Q: What is the target, and where does the antibody sit?

A: It is a bacterial riboflavin kinase, possibly a single domain of it. The site is a face of strands and bordering loops, with two tryptophans and several basic side chains. Every structure and outcome here is computed rather than measured.

Q: Here is the target: MYQFWGKVRKSNQRGKKLGFPTANISLYRDIPEGIYISKTKIAERIYKSLTFIGIAKTFNEKKIQSETNILDFNANIYGKWISVELLKKIRNNQKFASSDELIAQMKKDAQAAREYFSNFPLSDDNRNVTPF

And the starting antibody Fv: VH: EVQLQESGPSLVKPSQTLSLTCSVTGDSITSGLYSWIRKFPGNKLEYMGYIFFEGYTGYHPSLKSRISITRDTSKNQHYLQLSSVTTEDTATYYCANGDADYWGEGTLVTVSA VL: DIVLTQSPATLSVTPGDSVSLSCRASQSVDDELHWYQQKSHESPRLLIKYASERASGIPSRFSGSGSGTDFTLSINSVETEDFGMYFCQQADPQLRTFGGGTKLEIK

Backbone model:
């Protein structure tokens, strides 16, 4: 069970052009790579989300990064502080030969997340998260 | 425009608890991260700790037994408490937002018998 | 903790000189390194964010470079208002640290 927070950095907008914009946060701790069902808090609102944890190469160095796609969400949050709680790993990272294959997999991931949240509805109350 | 202002006593006796308030206007403390930083005589800065909008805190390891950062969201204020102070805690205390592009004016706190 | 080591501790220059200030991190911080200026009796002022991006309103004579562990703040043609303290800061939102500072003073 992992929780982290950070400021959403302005980055490459490729995900937005493909229909799955992401909120990207640099990580400073090791989290197992994969695709996770997650919940994302912005200010005092909680959202369903999918989070990718993977290695990104920047400045000739490999670094663990997070990229979060907030479901049913259409607002610009670059520069805002967010909190992400990973709920369930649903698969390992994959390479895709085409954008069409990536989009198809992202749709399957979103369906898995929606099914998960139908059985475990979101709560506005964060009092049950890990200690401060 | 975001503004931060520190308030509290300028003189504290050794062994007492230093208590400071950071008042924030122009932004809500429910949407970000806020920090306390101090500057010692001799121009050294120390990041003391932070409070995140969910209430999570993080503290400098050398201070974690003596420091508490809390908030009151209804007043849009953050609070620093530093217990068991000594003369080595004499410093100018600042609050700042998460990017530290907005700082308070700072308040000099002297710890003296 | 990530330790930031700034050098030199003091740099004495004549206005018009160009200078470079060093900041070294004990472990990689990628580009998450910021530079601040603090003049006497003022609060710190953000100069450079993310190693190389000037903050709003900062003159073009200030520039930053580096990544990973080695970072440089450069001031091209120092002006009299530039004298003061310069600090680097590692910007991990959960674990922030400052360097020990470099004092830029008039020769």
């Amino acid at each position: 069970m992992y929780q982290f927070w950070g400021k959403v950095r302005k980055s490459n907008q490729r995900g937005k052009k493909l229909g799955f914009p992401t909120a990207n946060i640099s990580l400073y701790r090791d989290i197992p790579e994969g695709i996770y069902i997650s919940k994302t808090k912005i200010a005092e609102r909680i959202y369903k989300s999918l989070t990718f944890i993977g290695i990104a190469k920047t400045f000739n160095e490999k670094k663990i990064q997070s990229e979060t796609n907030i479901l049913d969400f259409n607002a610009n949050i670059y520069g805002k502080w967010i909190s992400v709680e990973l709920l369930k790993k649903i698969r390992n990272n994959q390479k895709f030969a085409s954008s069409d294959e990536l989009i198809a997999q992202m749709k399957k991931d979103a369906q898995a997340a929606r099914e998960y949240f139908s059985n475990f509805p979101l709560s506005d109350d964060n009092r049950n998260v890990t200690p401060f | 425009e975001v503004q931060l202002q520190e308030s509290g006593p300028s003189l504290v006796k050794p062994s007492q608890t230093l208590s400071l308030t950071c008042s924030v206007t122009g932004d809500s403390i429910t949407s970000g991260l806020y920090s306390w930083i101090r500057k010692f005589p001799g121009n050294k800065l120390e990041y003391m700790g932070y409070i995140f909008f969910e209430g999570y805190t993080g503290y400098h390891p050398s201070l974690k037994s003596r420091i508490s950062i809390t908030r009151d969201t209804s007043k849009n204020q953050h609070y620093l408490q530093l217990s068991s102070v000594t003369t080595e805690d004499t410093a100018t205390y600042y609050c700042a937002n998460g990017d530290a592009d907005y700082w308070g004016e700072g308040t000099l706190v002297t710890v003296s018998a | 903790d990530i330790v930031l080591t700034q050098s030199p501790a003091t740099l004495s220059v004549t206005p018009g000189d160009s200078v470079s200030l060093s900041c070294r991190a004990s472990q990689s911080v990628d580009d998450e390194l910021h530079w601040y200026q603090q003049k006497s009796h003022e609060s710190p002022r953000l100069l450079i964010k993310y190693a190389s991006e000037r903050a709003s309103g900062i003159p073009s004579r200030f520039s930053g470079s580096g990544s990973g562990t080695d970072f440089t703040l450069s001031i091209n043609s120092v002006e009299t208002e530039d004298f003061g303290m310069y600090f680097c800061q590692q910007a991990d939102p959960q674990l922030r640290t400052f360097g020990g500072g470099t004092k830029l003073e008039i020769k």

How do they meet?

A: Numbering sequentially along each chain, heavy-chain CDR-H2 covers target Trp5 and Trp81, while acidic residues on both antibody chains pair with target Lys7, Arg9 and Lys41.

Q: What does the first step, heavy-chain Leu33Ala, do?

A: It is predicted to be harmful. The CDR-H1 leucine rests against target Trp81, and alanine may be too short to replace it here. The variant cannot be placed reliably.

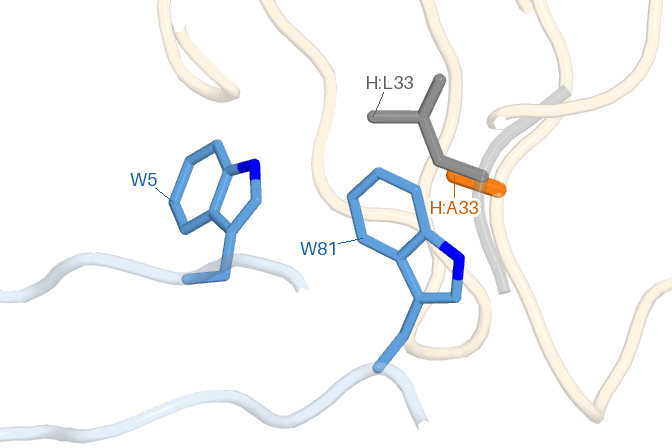
Heavy-chain Leu33Ala near target Trp5 and Trp81, with the old side chain gray, the new one orange and target residues blue. These views use one predicted model apiece and draw its polar contacts as dashes; a bond that most other predictions lack is treated as absent in the text.

Q: How about heavy-chain Gly98Val with light-chain Ser28Lys/Asp31Trp?

A: That ranks worse. In the parent sequence, Gly98 grazes target Trp81, Ser28 grazes target Glu61, and Asp31 forms a salt bridge with target Arg9. Tryptophan cannot keep that bridge, but with three mutations and an uncertain placement, the cause stays open.

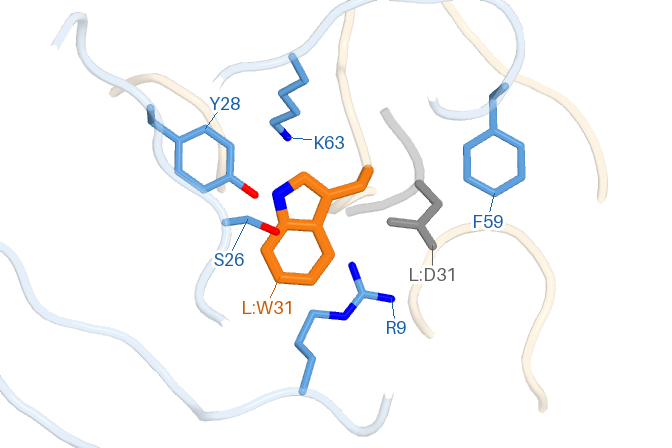
Light-chain Asp31Trp laid onto the parent's pose, near target Arg9, Tyr28 and Lys63.

Q: And heavy-chain Thr57Ile with light-chain Asp31Glu/Glu32Asp?

A: The modelled interaction gets weaker, with no dependable arrangement. Thr57 has no lasting target contact. Both CDR-L1 acids pair with target Arg9, and Glu32 also hydrogen-bonds to target Ser26 and Tyr28. The charges are preserved, so their reach may matter, though the isoleucine could also be responsible.

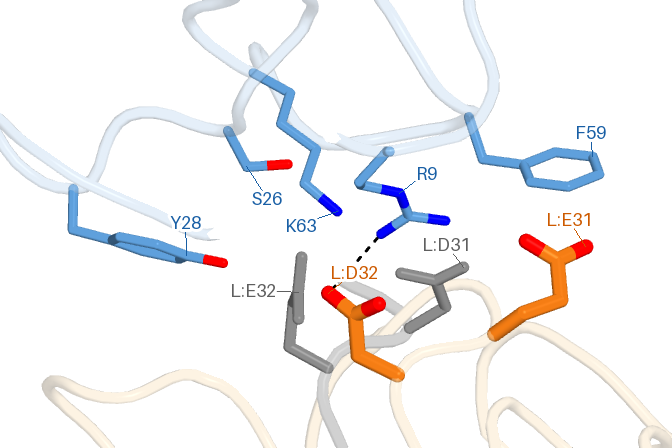
Light-chain Asp31Glu/Glu32Asp near target Arg9, Ser26 and Tyr28.

Q: What about heavy-chain Phe53Leu/Gly98Val with light-chain Tyr50Glu?

A: It is predicted to be deleterious. Phe53 nestles among target Lys41, Ala43, Trp81 and Ile82, and Tyr50 lies against target Arg9. Both rings go while Gly98 gains bulk. The variant's position is unresolved, and no mutation can be singled out.

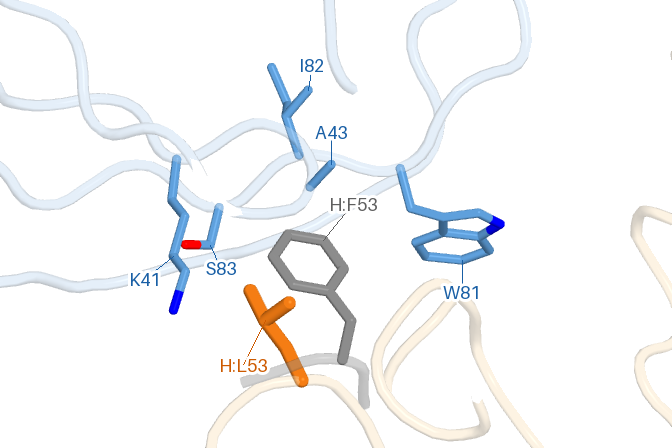
Heavy-chain Phe53Leu near target Lys41, Ala43, Trp81 and Ile82.

Q: What happens with heavy-chain Leu33Thr?

A: It ranks far worse and finds no convincing fit. Threonine is shorter and more polar than leucine, probably a poor partner for the ring of target Trp81.

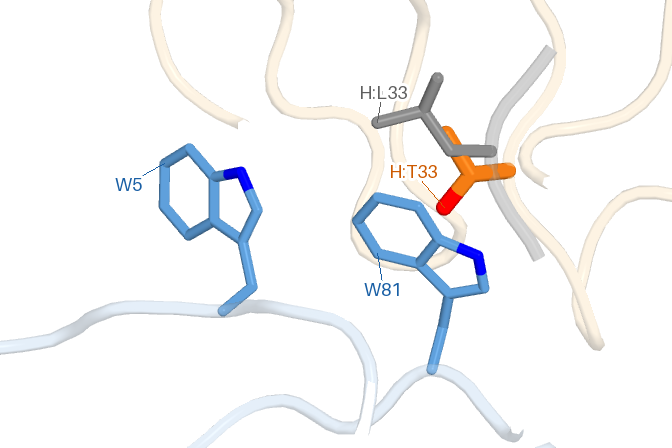
Heavy-chain Leu33Thr near target Trp5 and Trp81.

Q: And heavy-chain Phe52Leu/Phe53Met with light-chain Asp31Gln?

A: The modelled interaction gets much weaker, and the placement is uncertain. Phe52 ordinarily touches target Trp5, Trp81 and Ser83. This step removes its ring, the neighboring Phe53 ring and a charge facing target Arg9, any of which could matter.

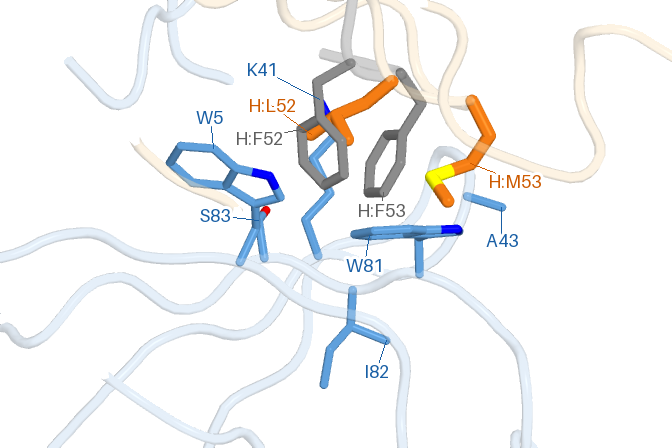
Heavy-chain Phe52Leu/Phe53Met near target Trp5, Lys41 and Trp81.

Q: What does light-chain Pro93Met do?

A: It is predicted to be beneficial and joins the parent sequence. In CDR-L3, methionine keeps proline's contacts with target Tyr28 and Trp81 but drops target Gly6. Heavy-chain Tyr50 gains a hydrogen bond to target Trp5 and heavy-chain Ser31 reaches target Ala43, while light-chain Gln94 lets go of Trp5. A flexible nonpolar side chain may settle more easily against the aromatic rings.

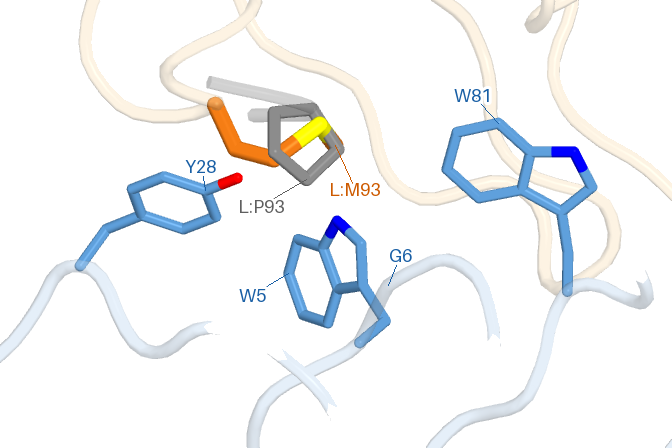
Light-chain Pro93Met near target Gly6, Tyr28 and Trp81.

Q: From that parent, how does heavy-chain Tyr56Gly fare?

A: It ranks worse. Tyrosine lies against target Gln3 and Trp5 and hydrogen-bonds to Gln3, whereas glycine only brushes Trp5. Heavy-chain Glu54 picks up a bond to Gln3, which apparently does not make up for the missing ring and several contacts lost elsewhere.

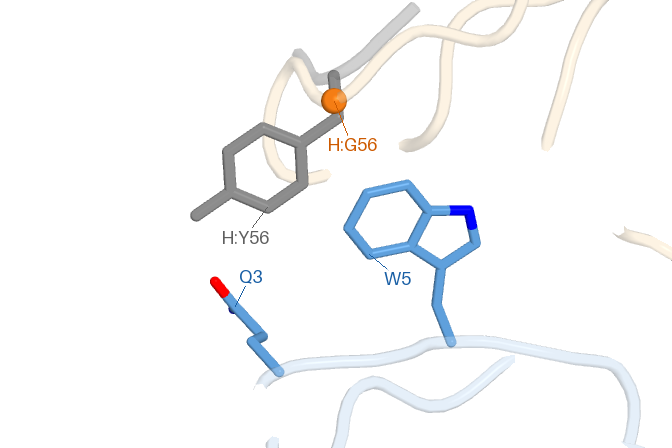
Heavy-chain Tyr56Gly near target Gln3 and Trp5.

Q: And heavy-chain Leu33Ala, now with light-chain Met93 present?

A: It is predicted to be very harmful. Again there is no trustworthy placement, suggesting that this parent also relies on leucine against target Trp81.

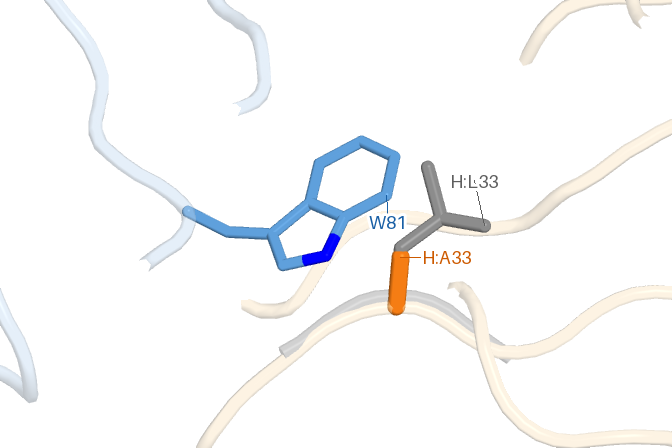
Heavy-chain Leu33Ala beside target Trp81.

Q: What about heavy-chain Phe53Pro?

A: The modelled interaction gets weaker, leaving the geometry in doubt. Proline probably cannot fill the space between target Lys41, Ala43 and Trp81, and it may distort CDR-H2.

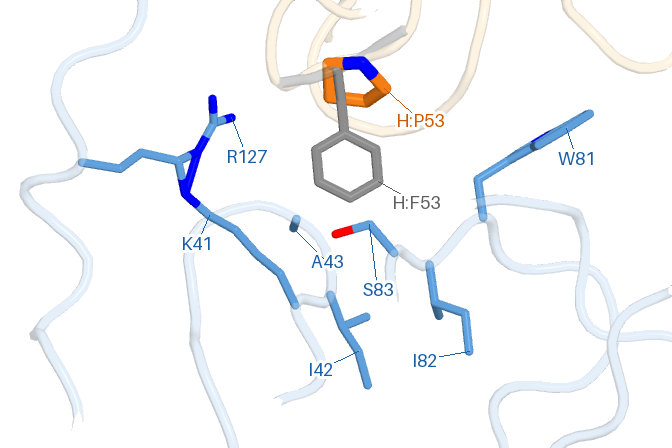
Heavy-chain Phe53Pro laid onto the parent's pose, near target Lys41, Ala43 and Trp81.

Q: How does heavy-chain Tyr56Phe do?

A: It is predicted to be helpful and is carried forward. The hydrogen bond to target Gln3 disappears, but the ring still covers Gln3 and Trp5, and heavy-chain Phe53 now reaches target Ile42. Taken with the glycine result, this suggests that the ring matters and the hydroxyl is dispensable.

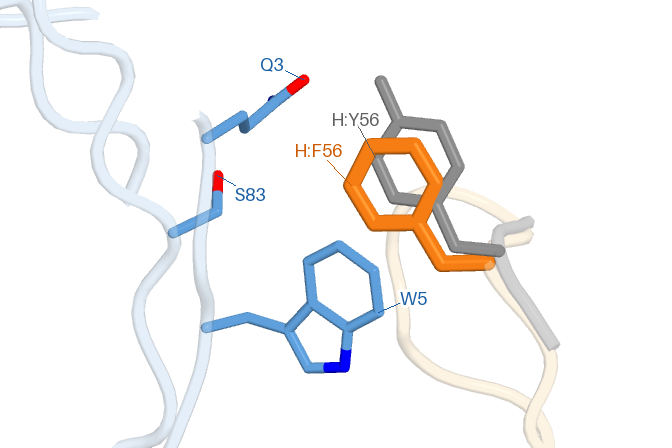
Heavy-chain Tyr56Phe near target Gln3 and Trp5.

Q: What of heavy-chain Leu33Ala/Phe52Met with light-chain Arg96Gly?

A: The trio ranks better and enters the parent sequence. The antibody shifts on the target. Ala33 touches target Trp81, and Met52 keeps target Trp5 and Trp81 while losing Ile82. Light-chain position 96 has no steady contact before or after.

Heavy-chain Tyr50 gains contact with target Trp81, heavy-chain Phe53 reaches target Ser83, and the backbone of heavy-chain Gly98 hydrogen-bonds to target Lys7. Two salt bridges go: heavy-chain Asp99 with target Lys7, and light-chain Asp30 with target Lys63. Repacking around Trp81 may be why alanine is now tolerated, but no mutation alone can take the credit.

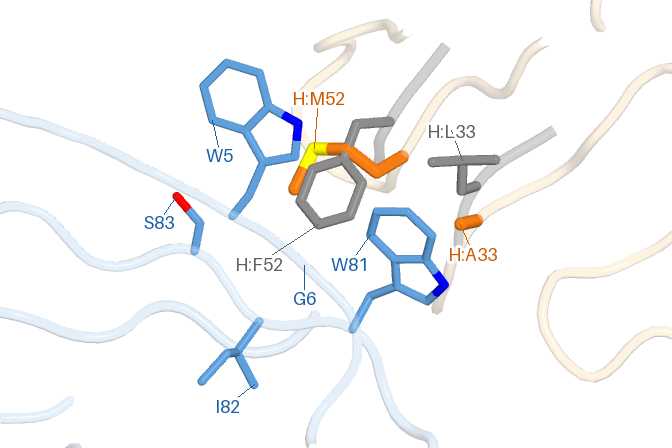
Heavy-chain Leu33Ala/Phe52Met near target Trp5, Trp81 and Ile82.

Q: On that background, what does heavy-chain Phe53Tyr do?

A: It is predicted to be deleterious. Tyrosine adds hydrogen bonds to the target backbone at Lys41, Ala43 and Trp81, yet of phenylalanine's broad packing it keeps only Ala43 and Trp81. Heavy-chain Asp99 regains its salt bridge, while heavy-chain Thr30 loses a bond to target Glu44. Snug nonpolar contact seems worth more here than added hydrogen bonds.

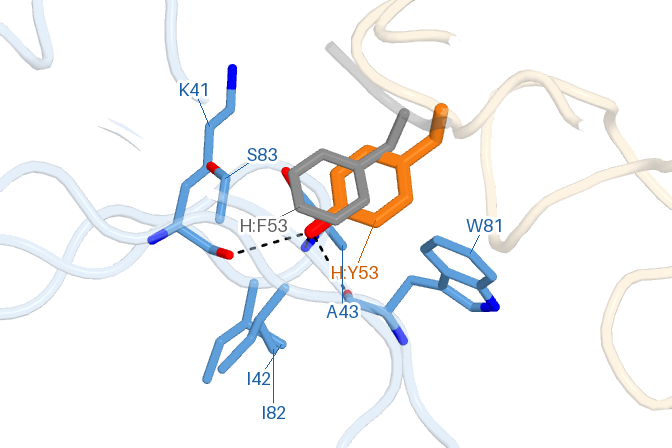
Heavy-chain Phe53Tyr near target Lys41, Ile42, Ala43 and Trp81.

Q: And heavy-chain Phe56Ser?

A: It ranks far worse, with no reliable placement. Like glycine, serine is probably too small to cover target Gln3 and Trp5.

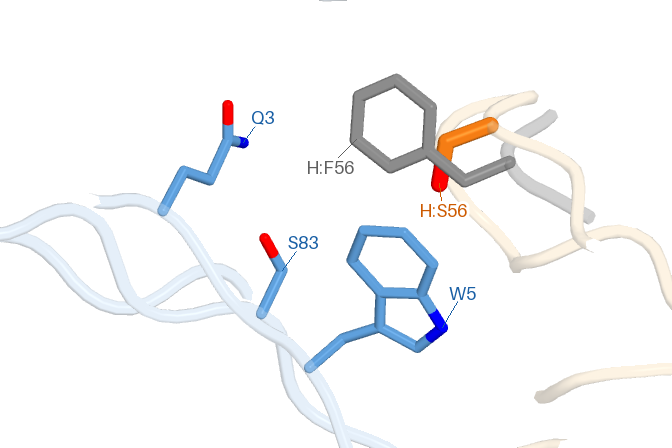
Heavy-chain Phe56Ser near target Gln3 and Trp5.

Q: Which design comes out best overall?

A: The one with heavy-chain Leu33Ala/Phe52Met/Tyr56Phe and light-chain Pro93Met/Arg96Gly. It ranks far better than the start, and its predicted interface is moderately confident.

Its sequence is: VH: EVQLQESGPSLVKPSQTLSLTCSVTGDSITSGAYSWIRKFPGNKLEYMGYIMFEGFTGYHPSLKSRISITRDTSKNQHYLQLSSVTTEDTATYYCANGDADYWGEGTLVTVSA VL: DIVLTQSPATLSVTPGDSVSLSCRASQSVDDELHWYQQKSHESPRLLIKYASERASGIPSRFSGSGSGTDFTLSINSVETEDFGMYFCQQADMQLGTFGGGTKLEIK

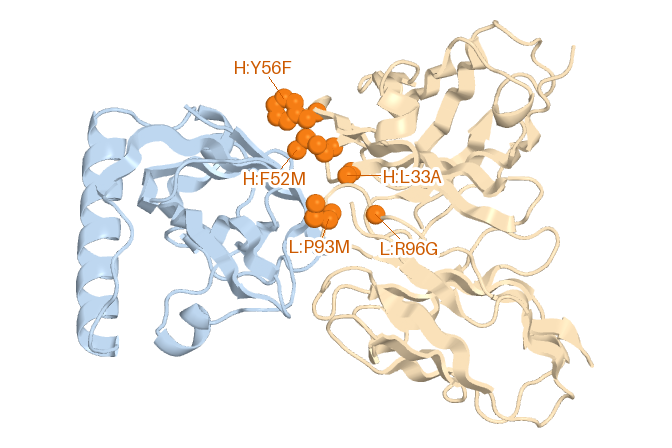
The final complex, with the target pale blue, the antibody pale orange and side chains that differ from the start as orange spheres.

Q: So what does this target want from a binder?

A: The predictions favor nonpolar cover for target Trp5 and Trp81. On the heavy chain, that means phenylalanine at 53 and 56, alongside Tyr50 and Met52. On the light chain, they favor methionine at 93, against target Tyr28.

Around that core, the best model pairs acids with the target's basic residues: heavy-chain Glu54 with Lys41, light-chain Asp30 and Asp92 with Arg9, and light-chain Glu53 with Lys10. None of these pairings is tested by a single mutation.

The predictions argue against small residues at heavy-chain 56, proline or tyrosine at heavy-chain 53, and shrinking heavy-chain Leu33 on its own. Alanine there is favored only in company with heavy-chain Met52 and light-chain Gly96.